Researcher: A tyrosine sits on one helix of this site, near a patch of phenylalanines and leucines. The target is a Fido domain-containing protein from Synergistales.

Its sequence is: MPLPSIEWLCEDEIWEAISSLKEQYENDPICIINFNPIGYILKLEDISYFFEDNILLLASVIIRSIIQGHPLQDGNKRLGMFLGTYFLEKNGILITATDEAFFETAMEMACGNMRVEQLYCWLQTVCSTEE

The starting minibinder, 78 residues long, is: SPKNEMFASYLIQLADAAKAGDTERFNKIMKEAQKKDFSVGQQSDLVLIKFAYKIAVKAGKERADELADFLREMAANQ

A model of the two together, with the target as the first chain:
């Protein structure tokens, strides 16, 4: 049987996530100030051949790109957590950590206290597959 | 830019080490590159390349040669 293909984030899903954050947090300046981290995420599909289907590693890169790449004026932790979770769920992987633990992890990454490899190791301990 | 030229130089060094099958040299270059103040995207590229090399080592020389060619193309596009 062929290996399952990765379900990638598309541009529309990213725009919808940002729009949802704007509606939920009306008084926060949730707006794009740097497109480069979003562009990077959208190009990951182009290089996937060499990285195989390492979904947890890819999710870690997505989360880091948003939280540390800082595409928004405000809301980068929330966006990174949402897009990371959504990407994992599209690919049949659920985060089993509490929301509080995930937010604390996102804060450590935002402060520069966590490398992407450490986030990847953490995801390996808190994710489960439906298969 | 000087940062992009430096990143391209590391990509070429990584490609040469991968082509040679010299894992010790590859890891040394990677450790050095990861200490540099590269952009978030460049840092993410390095992590992905590190994992790609681990896969290539297990898969054999043909895969390592393909990775080396890819790294040289990436360097040329900096």
């Amino acid at each position: 049987m062929p290996l399952p293909s990765i379900e990638w984030l598309c541009e529309d899903e990213i725009w919808e996530a940002i729009s949802s954050l704007k509606e939920q947090y009306e008084n926060d300046p949730i707006c794009i100030i740097n497109f480069n981290p979003i562009g990077y995420i959208l190009k990951l599909e182009d290089i996937s051949y060499f990285f195989e289907d390492n979904i947890l590693l890819l999710a870690s890169v997505i989360i880091r790109s948003i939280i540390q790449g800082h595409p928004l004026q405000d809301g980068n932790k929330r966006l990174g957590m949402f897009l990371g979770t959504y990407f994992l769920e599209k690919n049949g992987i659920l985060i089993t950590a509490t929301d509080e633990a995930f937010f604390e992890t996102a804060m450590e990454m935002a402060c520069g206290n966590m490398r992407v490899e450490q986030l990847y190791c953490w995801l390996q301990t808190v994710c489960s597959t439906e298969e | 830019s000087p940062k992009n030229e430096m990143f391209a130089s590391y990509l070429i060094q990584l490609a040469d080490a991968a082509k040679a099958g010299d894992t010790e040299r590859f890891n040394k270059i990677m450790k050095e590159a990861q200490k540099k103040d590269f952009s978030v995207g460049q840092q993410s590229d390095l992590v992905l390349i590190k994992f790609a090399y681990k896969i290539a080592v297990k898969a054999g020389k043909e895969r390592a040669d393909e990775l080396a060619d890819f790294l040289r193309e990436m360097a040329a596009n900096q």

Modeller: All structures and binding changes here are computed, and none is confirmed by experiment.

Researcher: The first candidate carries Gly41Val and Leu48Ser on binder helix 3. Gly41 grazes target Tyr40, while Leu48 nestles against target Phe51, Leu57 and Val61. Does it hold on as well as before?

Modeller: No, it is predicted to hold far less well, and no reliable pose emerges. Serine probably leaves the hydrophobic patch uncovered, though the valine may contribute.

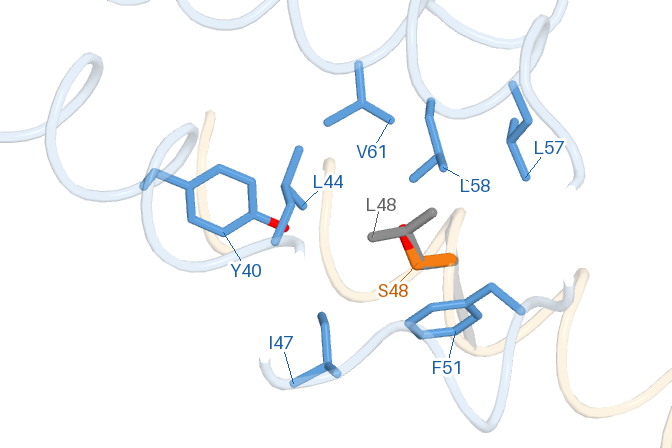
Leu48Ser overlaid on the parent's pose, with the old side chain gray, the new one orange and target residues, including Phe51, Leu57 and Val61, blue. Only one of the repeated predictions is pictured each time, with dashes for its possible hydrogen bonds; the text counts only contacts that most of the models share.

Researcher: Binder Ser44 and Asp45 both touch target Tyr40, and hydrogen-bond to target Arg64 and Tyr40 respectively. How does Ser44Asp with Asp45Glu compare with the parent, our best design so far?

Modeller: Predicted binding is worse. Asp44 forms a salt bridge with target Arg64 and reaches Val61 and Ser65, but Glu45's bond to Tyr40 now involves backbone, and binder Arg63 loses its bond to target Tyr49. Those shifts may outweigh the gains.

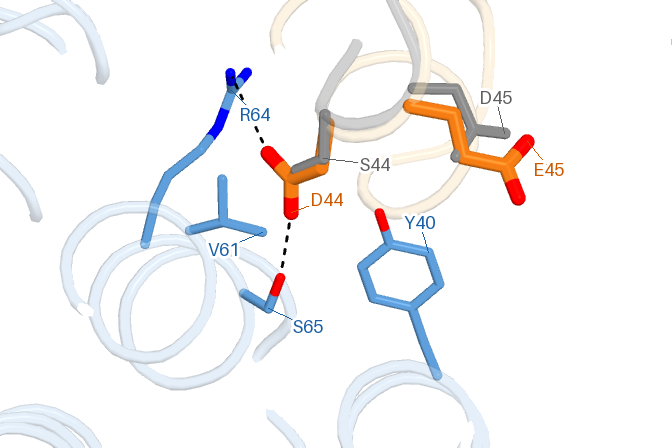
Ser44Asp and Asp45Glu with target Tyr40, Val61, Arg64 and Ser65.

Researcher: On binder helix 4, Glu66 hydrogen-bonds to target Tyr49 and Leu67 rests on target Phe50. What do Glu66Trp and Leu67Ile do?

Modeller: They sharply erode predicted binding, leaving the placement uncertain. A bulky ring and a branch near the backbone may fit poorly against these aromatics.

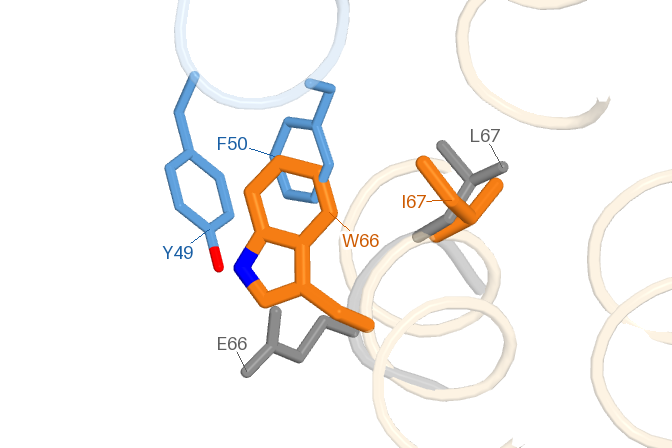
Glu66Trp and Leu67Ile overlaid on the parent's pose, beside target Tyr49 and Phe50.

Researcher: Gly41Pro and Ser44Asn replace the glycine skimming target Tyr40 and the serine bonded to target Arg64. Better, worse or a tie?

Modeller: Better, by prediction, so this becomes the parent. Both new residues lie against Tyr40, and Asn44 also touches target Val61 and hydrogen-bonds to Arg64 and Ser65. Proline may steady the start of helix 3, while the amide seems to reach partners that serine cannot.

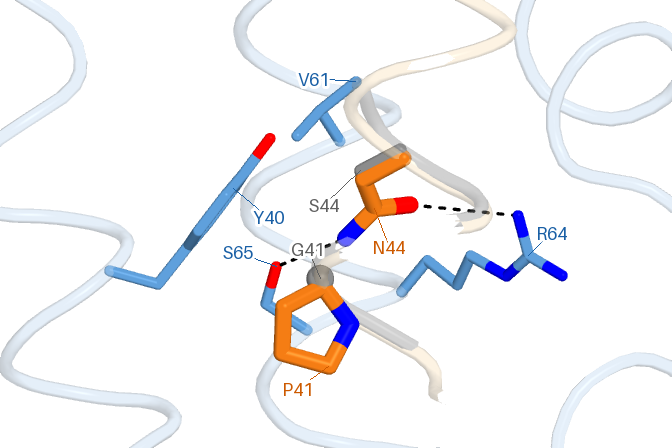
Gly41Pro and Ser44Asn with target Tyr40, Val61, Arg64 and Ser65.

Researcher: Asn44Val replaces that amide, and Ile55Lys changes a helix 3 residue touching target Phe51. Is binding impaired?

Modeller: Yes, severely in the prediction. Val44 keeps the packing but cannot hydrogen-bond to target Arg64 and Ser65. Lys55 pairs with target Asp53, apparently without compensating.

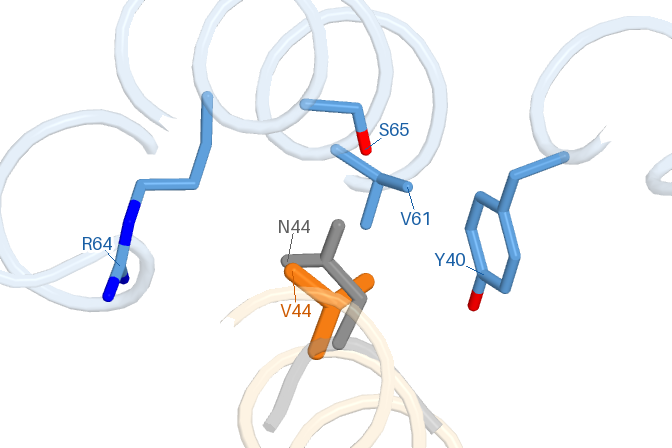
Asn44Val with target Tyr40, Val61, Arg64 and Ser65.

Researcher: Asn44Met and Glu66Asp alter the binder's hydrogen-bond partners for target Arg64, Ser65 and Tyr49. Do they compromise binding?

Modeller: Yes, the predicted loss is large, with no dependable pose. Methionine lacks the amide, and aspartate may be too short for Tyr49.

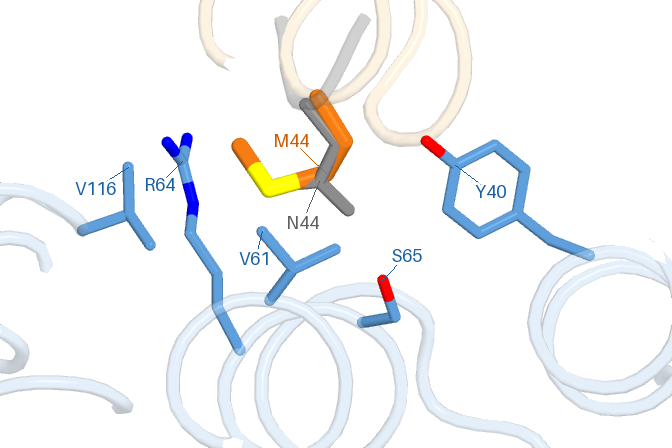
Asn44Met with target Tyr40, Val61, Arg64, Ser65 and Val116.

Researcher: Binder Asn4, on helix 1, has no lasting target contact, and Val40, on helix 3, touches target Gln68. With Asn4Asp and Val40Ile, does the binder hold as well?

Modeller: Yes, it is expected to hold even better, and both mutations carry forward. Asp4 makes no lasting contact, Ile40 still meets Gln68, and binder Arg63 recovers a backbone bond to target Tyr49 that the parent lacks. Isoleucine may fill the space better, but the contacts don't settle it.

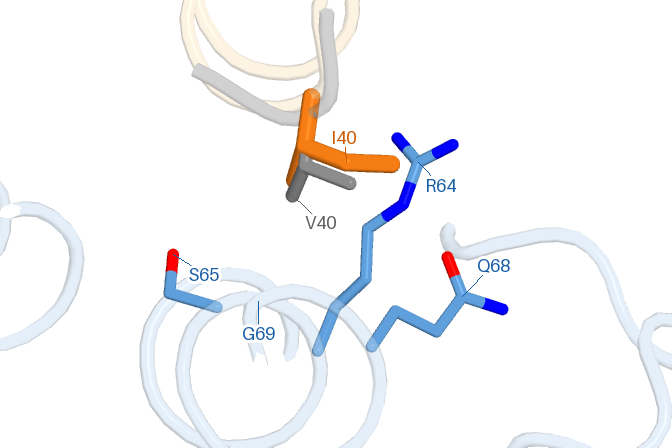
Val40Ile with target Arg64, Ser65, Gln68 and Gly69.

Researcher: The binder's own Phe51 lies against target Leu57 and Tyr120, and Arg63 has that backbone bond. How does Phe51Ile with Arg63Glu compare with the parent?

Modeller: It is modelled to bind worse. Ile51 keeps Leu57 but loses Tyr120, and Glu63 only brushes target Tyr49. Spanning both partners probably takes the ring's reach, though the charge reversal could also matter.

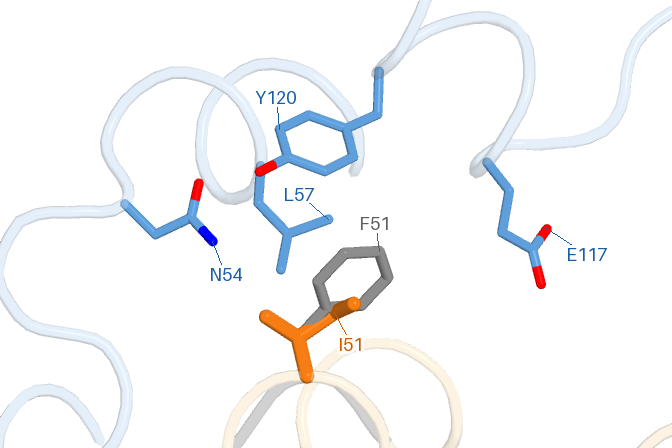
Binder Phe51Ile with target Asn54, Leu57, Glu117 and Tyr120.

Researcher: Binder Asp45 bonds to target Tyr40, and Leu48 covers the hydrophobic patch. How do Asp45Gln and Leu48Lys change binding?

Modeller: They greatly weaken it in the prediction, and no pose is trustworthy. Burying lysine's charge among nonpolar side chains is a likely cost.

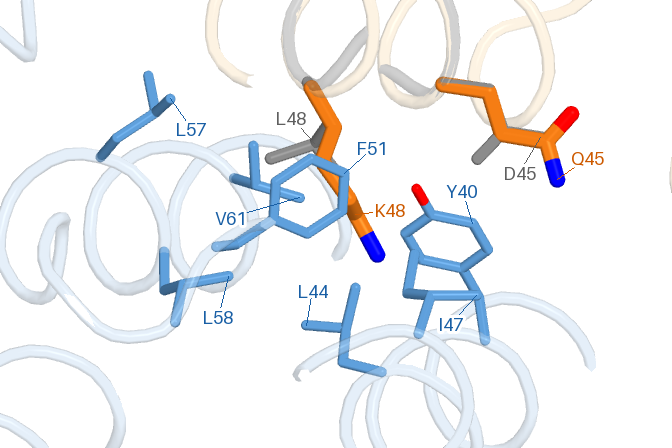
Asp45Gln and Leu48Lys overlaid on the parent's pose, near target Tyr40, Phe51, Leu57 and Val61.

Researcher: Leu48Tyr changes the same leucine, and Arg63Tyr replaces the arginine bonded to target Tyr49. Is this candidate better, worse or level?

Modeller: Far worse, as computed, with no convincing placement. Tyrosine may be too bulky and polar for the space leucine occupies.

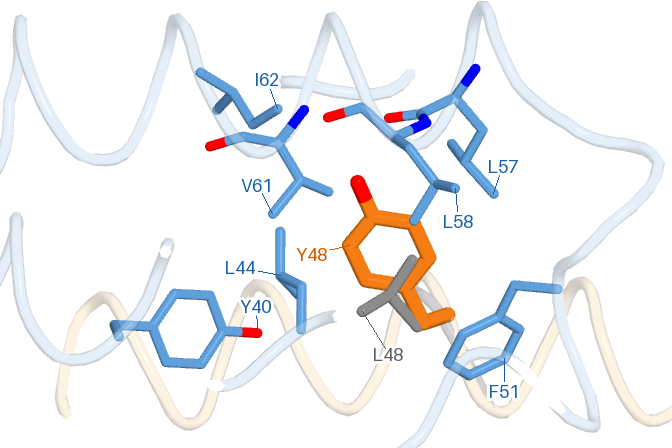
Leu48Tyr overlaid on the parent's pose, near target Phe51, Leu57 and Val61.

Researcher: Do Asn44Tyr and Glu66Met impair binding? The parent's residues bond to target Arg64, Ser65 and Tyr49.

Modeller: Yes, predicted binding falls steeply, and the pose is unresolved. The ring may crowd the asparagine's niche, and methionine is a poor substitute for glutamate as a hydrogen-bond acceptor.

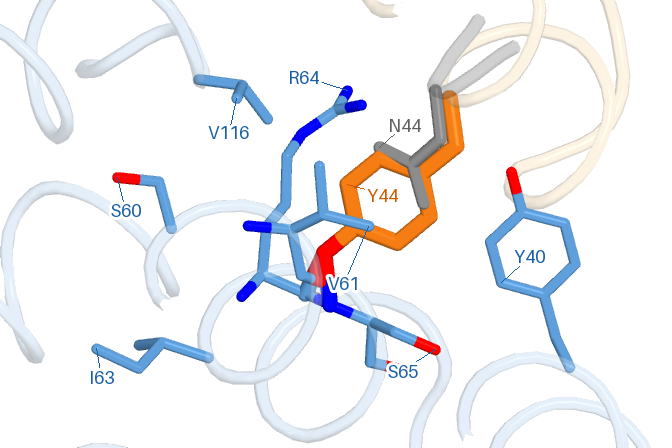
Asn44Tyr with target Tyr40, Val61, Arg64 and Ser65.

Researcher: Binder Asp45 bonds to target Tyr40, and Leu67 leans on target Phe50. Do Asp45Met and Leu67Val compromise binding?

Modeller: Yes, heavily, according to the prediction. Met45 finds target Ile47 but gives up the hydrogen bond, and the shorter Val67 hardly reaches Phe50. Either loss could be responsible.

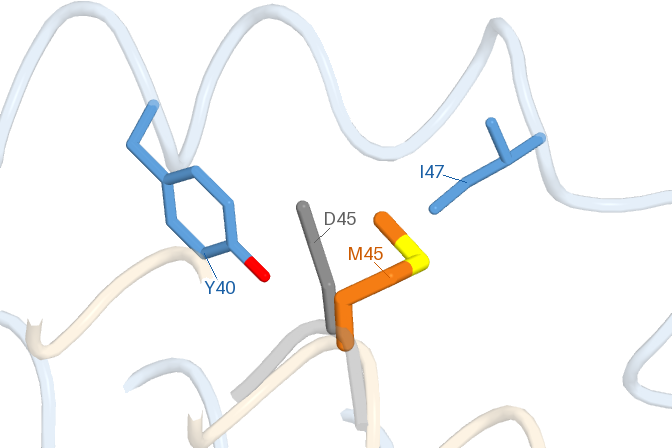
Asp45Met with target Tyr40 and Ile47.

Researcher: On binder helix 3, Gln43 touches and hydrogen-bonds to target Arg64, while Ile55 now only grazes target Phe50. Does the grip survive Gln43Asp and Ile55Asp?

Modeller: Yes, it is predicted to improve, making this the parent. Asp43 forms a salt bridge with Arg64, which binder Ile40 now touches too. Charge pairing plausibly helps, but Asp55 sits against the like-charged target Glu52, and its share is unclear.

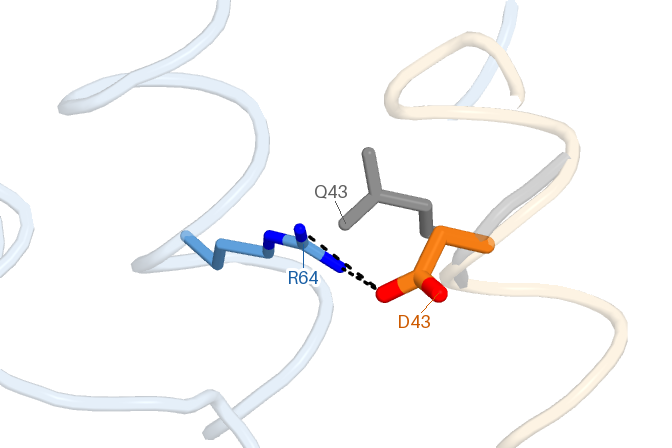
Gln43Asp with target Arg64.

Researcher: Gln34, on binder helix 2, hydrogen-bonds to target Glu117, and Asn44 to target Arg64 and Ser65. After Gln34Glu and Asn44His, how does binding compare?

Modeller: It is predicted to be worse. His44 keeps both bonds and packs more widely, but binder Ile40 and Asp43 stop packing against Arg64. Glu34 also puts a negative charge beside Glu117, so repulsion or crowding could explain it.

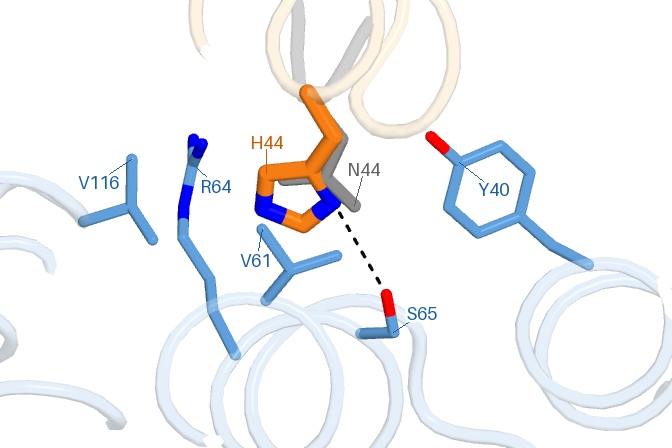
Asn44His with target Tyr40, Val61, Arg64, Ser65 and Val116.

Researcher: On binder helix 4, Arg63 touches and bonds to target Tyr49, and Phe70 contacts target Ile47 and Phe50. What do Arg63Ser and Phe70Arg do?

Modeller: They leave predicted binding about as it is, and the parent stays. Ser63 loses steady contact, while Arg70 lies along Tyr49 and Phe50, where its long side chain may compensate.

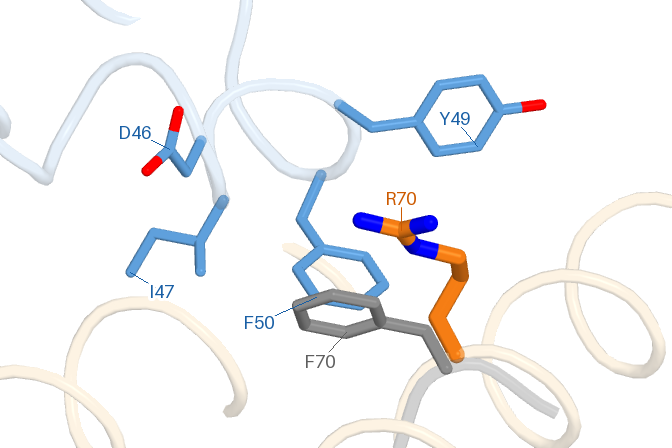
Phe70Arg with target Asp46, Ile47, Tyr49 and Phe50.

Researcher: Binder Ile40 rests on target Arg64 and Gln68, and Glu66 bonds to target Tyr49 and touches Phe50. How would you tag Ile40Ser with Glu66Val?

Modeller: Far worse in predicted binding. Ser40 scarcely meets Arg64, Val66 keeps only Phe50, and binder Arg63 loses its backbone bond to Tyr49. Lost packing and lost hydrogen bonds may both count.

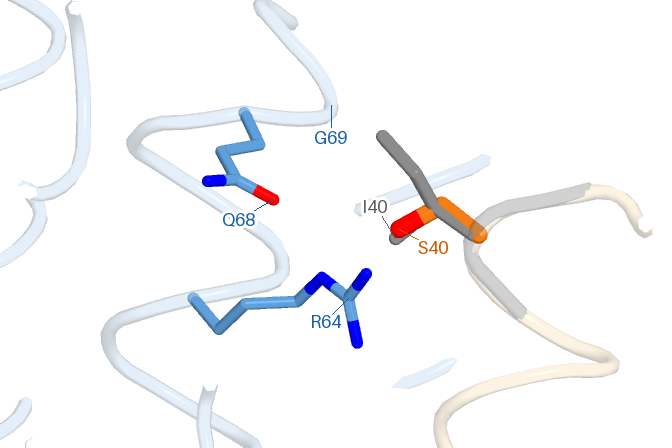
Ile40Ser with target Arg64, Gln68 and Gly69.

Researcher: Which design comes out best overall?

Modeller: The one carrying Asn4Asp, Val40Ile, Gly41Pro, Gln43Asp, Ser44Asn and Ile55Asp. It is predicted to bind far better than the start, with a confidently modelled interface.

Its sequence is: SPKDEMFASYLIQLADAAKAGDTERFNKIMKEAQKKDFSIPQDNDLVLIKFAYKDAVKAGKERADELADFLREMAANQ

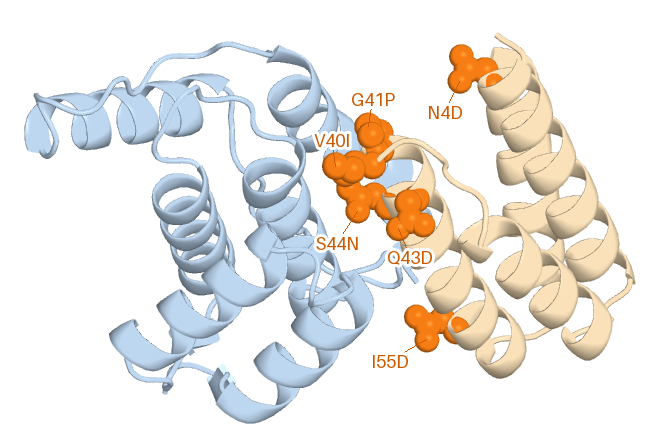
The final complex, with the target pale blue, the binder pale orange and side chains that differ from the start as orange spheres.

Researcher: So what does this target want from a binder?

Modeller: The predictions favor a hydrophobic center on binder helix 3: leucine at 48 against target Phe51, Leu57 and Val61, and an aromatic ring at 51 reaching target Tyr120. Around target Tyr40 and Arg64, they favor isoleucine at binder position 40, proline at 41, aspartates at 43 and 45, and a compact hydrogen-bonding asparagine at 44. On helix 4, Glu66 and Leu67 suit target Tyr49 and Phe50, while positions 63 and 70 allow some change. Target Glu117 is met by the binder's neutral Gln34 and positive Lys50.

The predictions disfavor small polar, charged or bulky replacements at 48, hydrophobic or ring side chains at 44, an acid at 34, and giving up the hydrogen bonds at 45 and 66. Because every candidate pairs two mutations, each single-position preference remains an inference.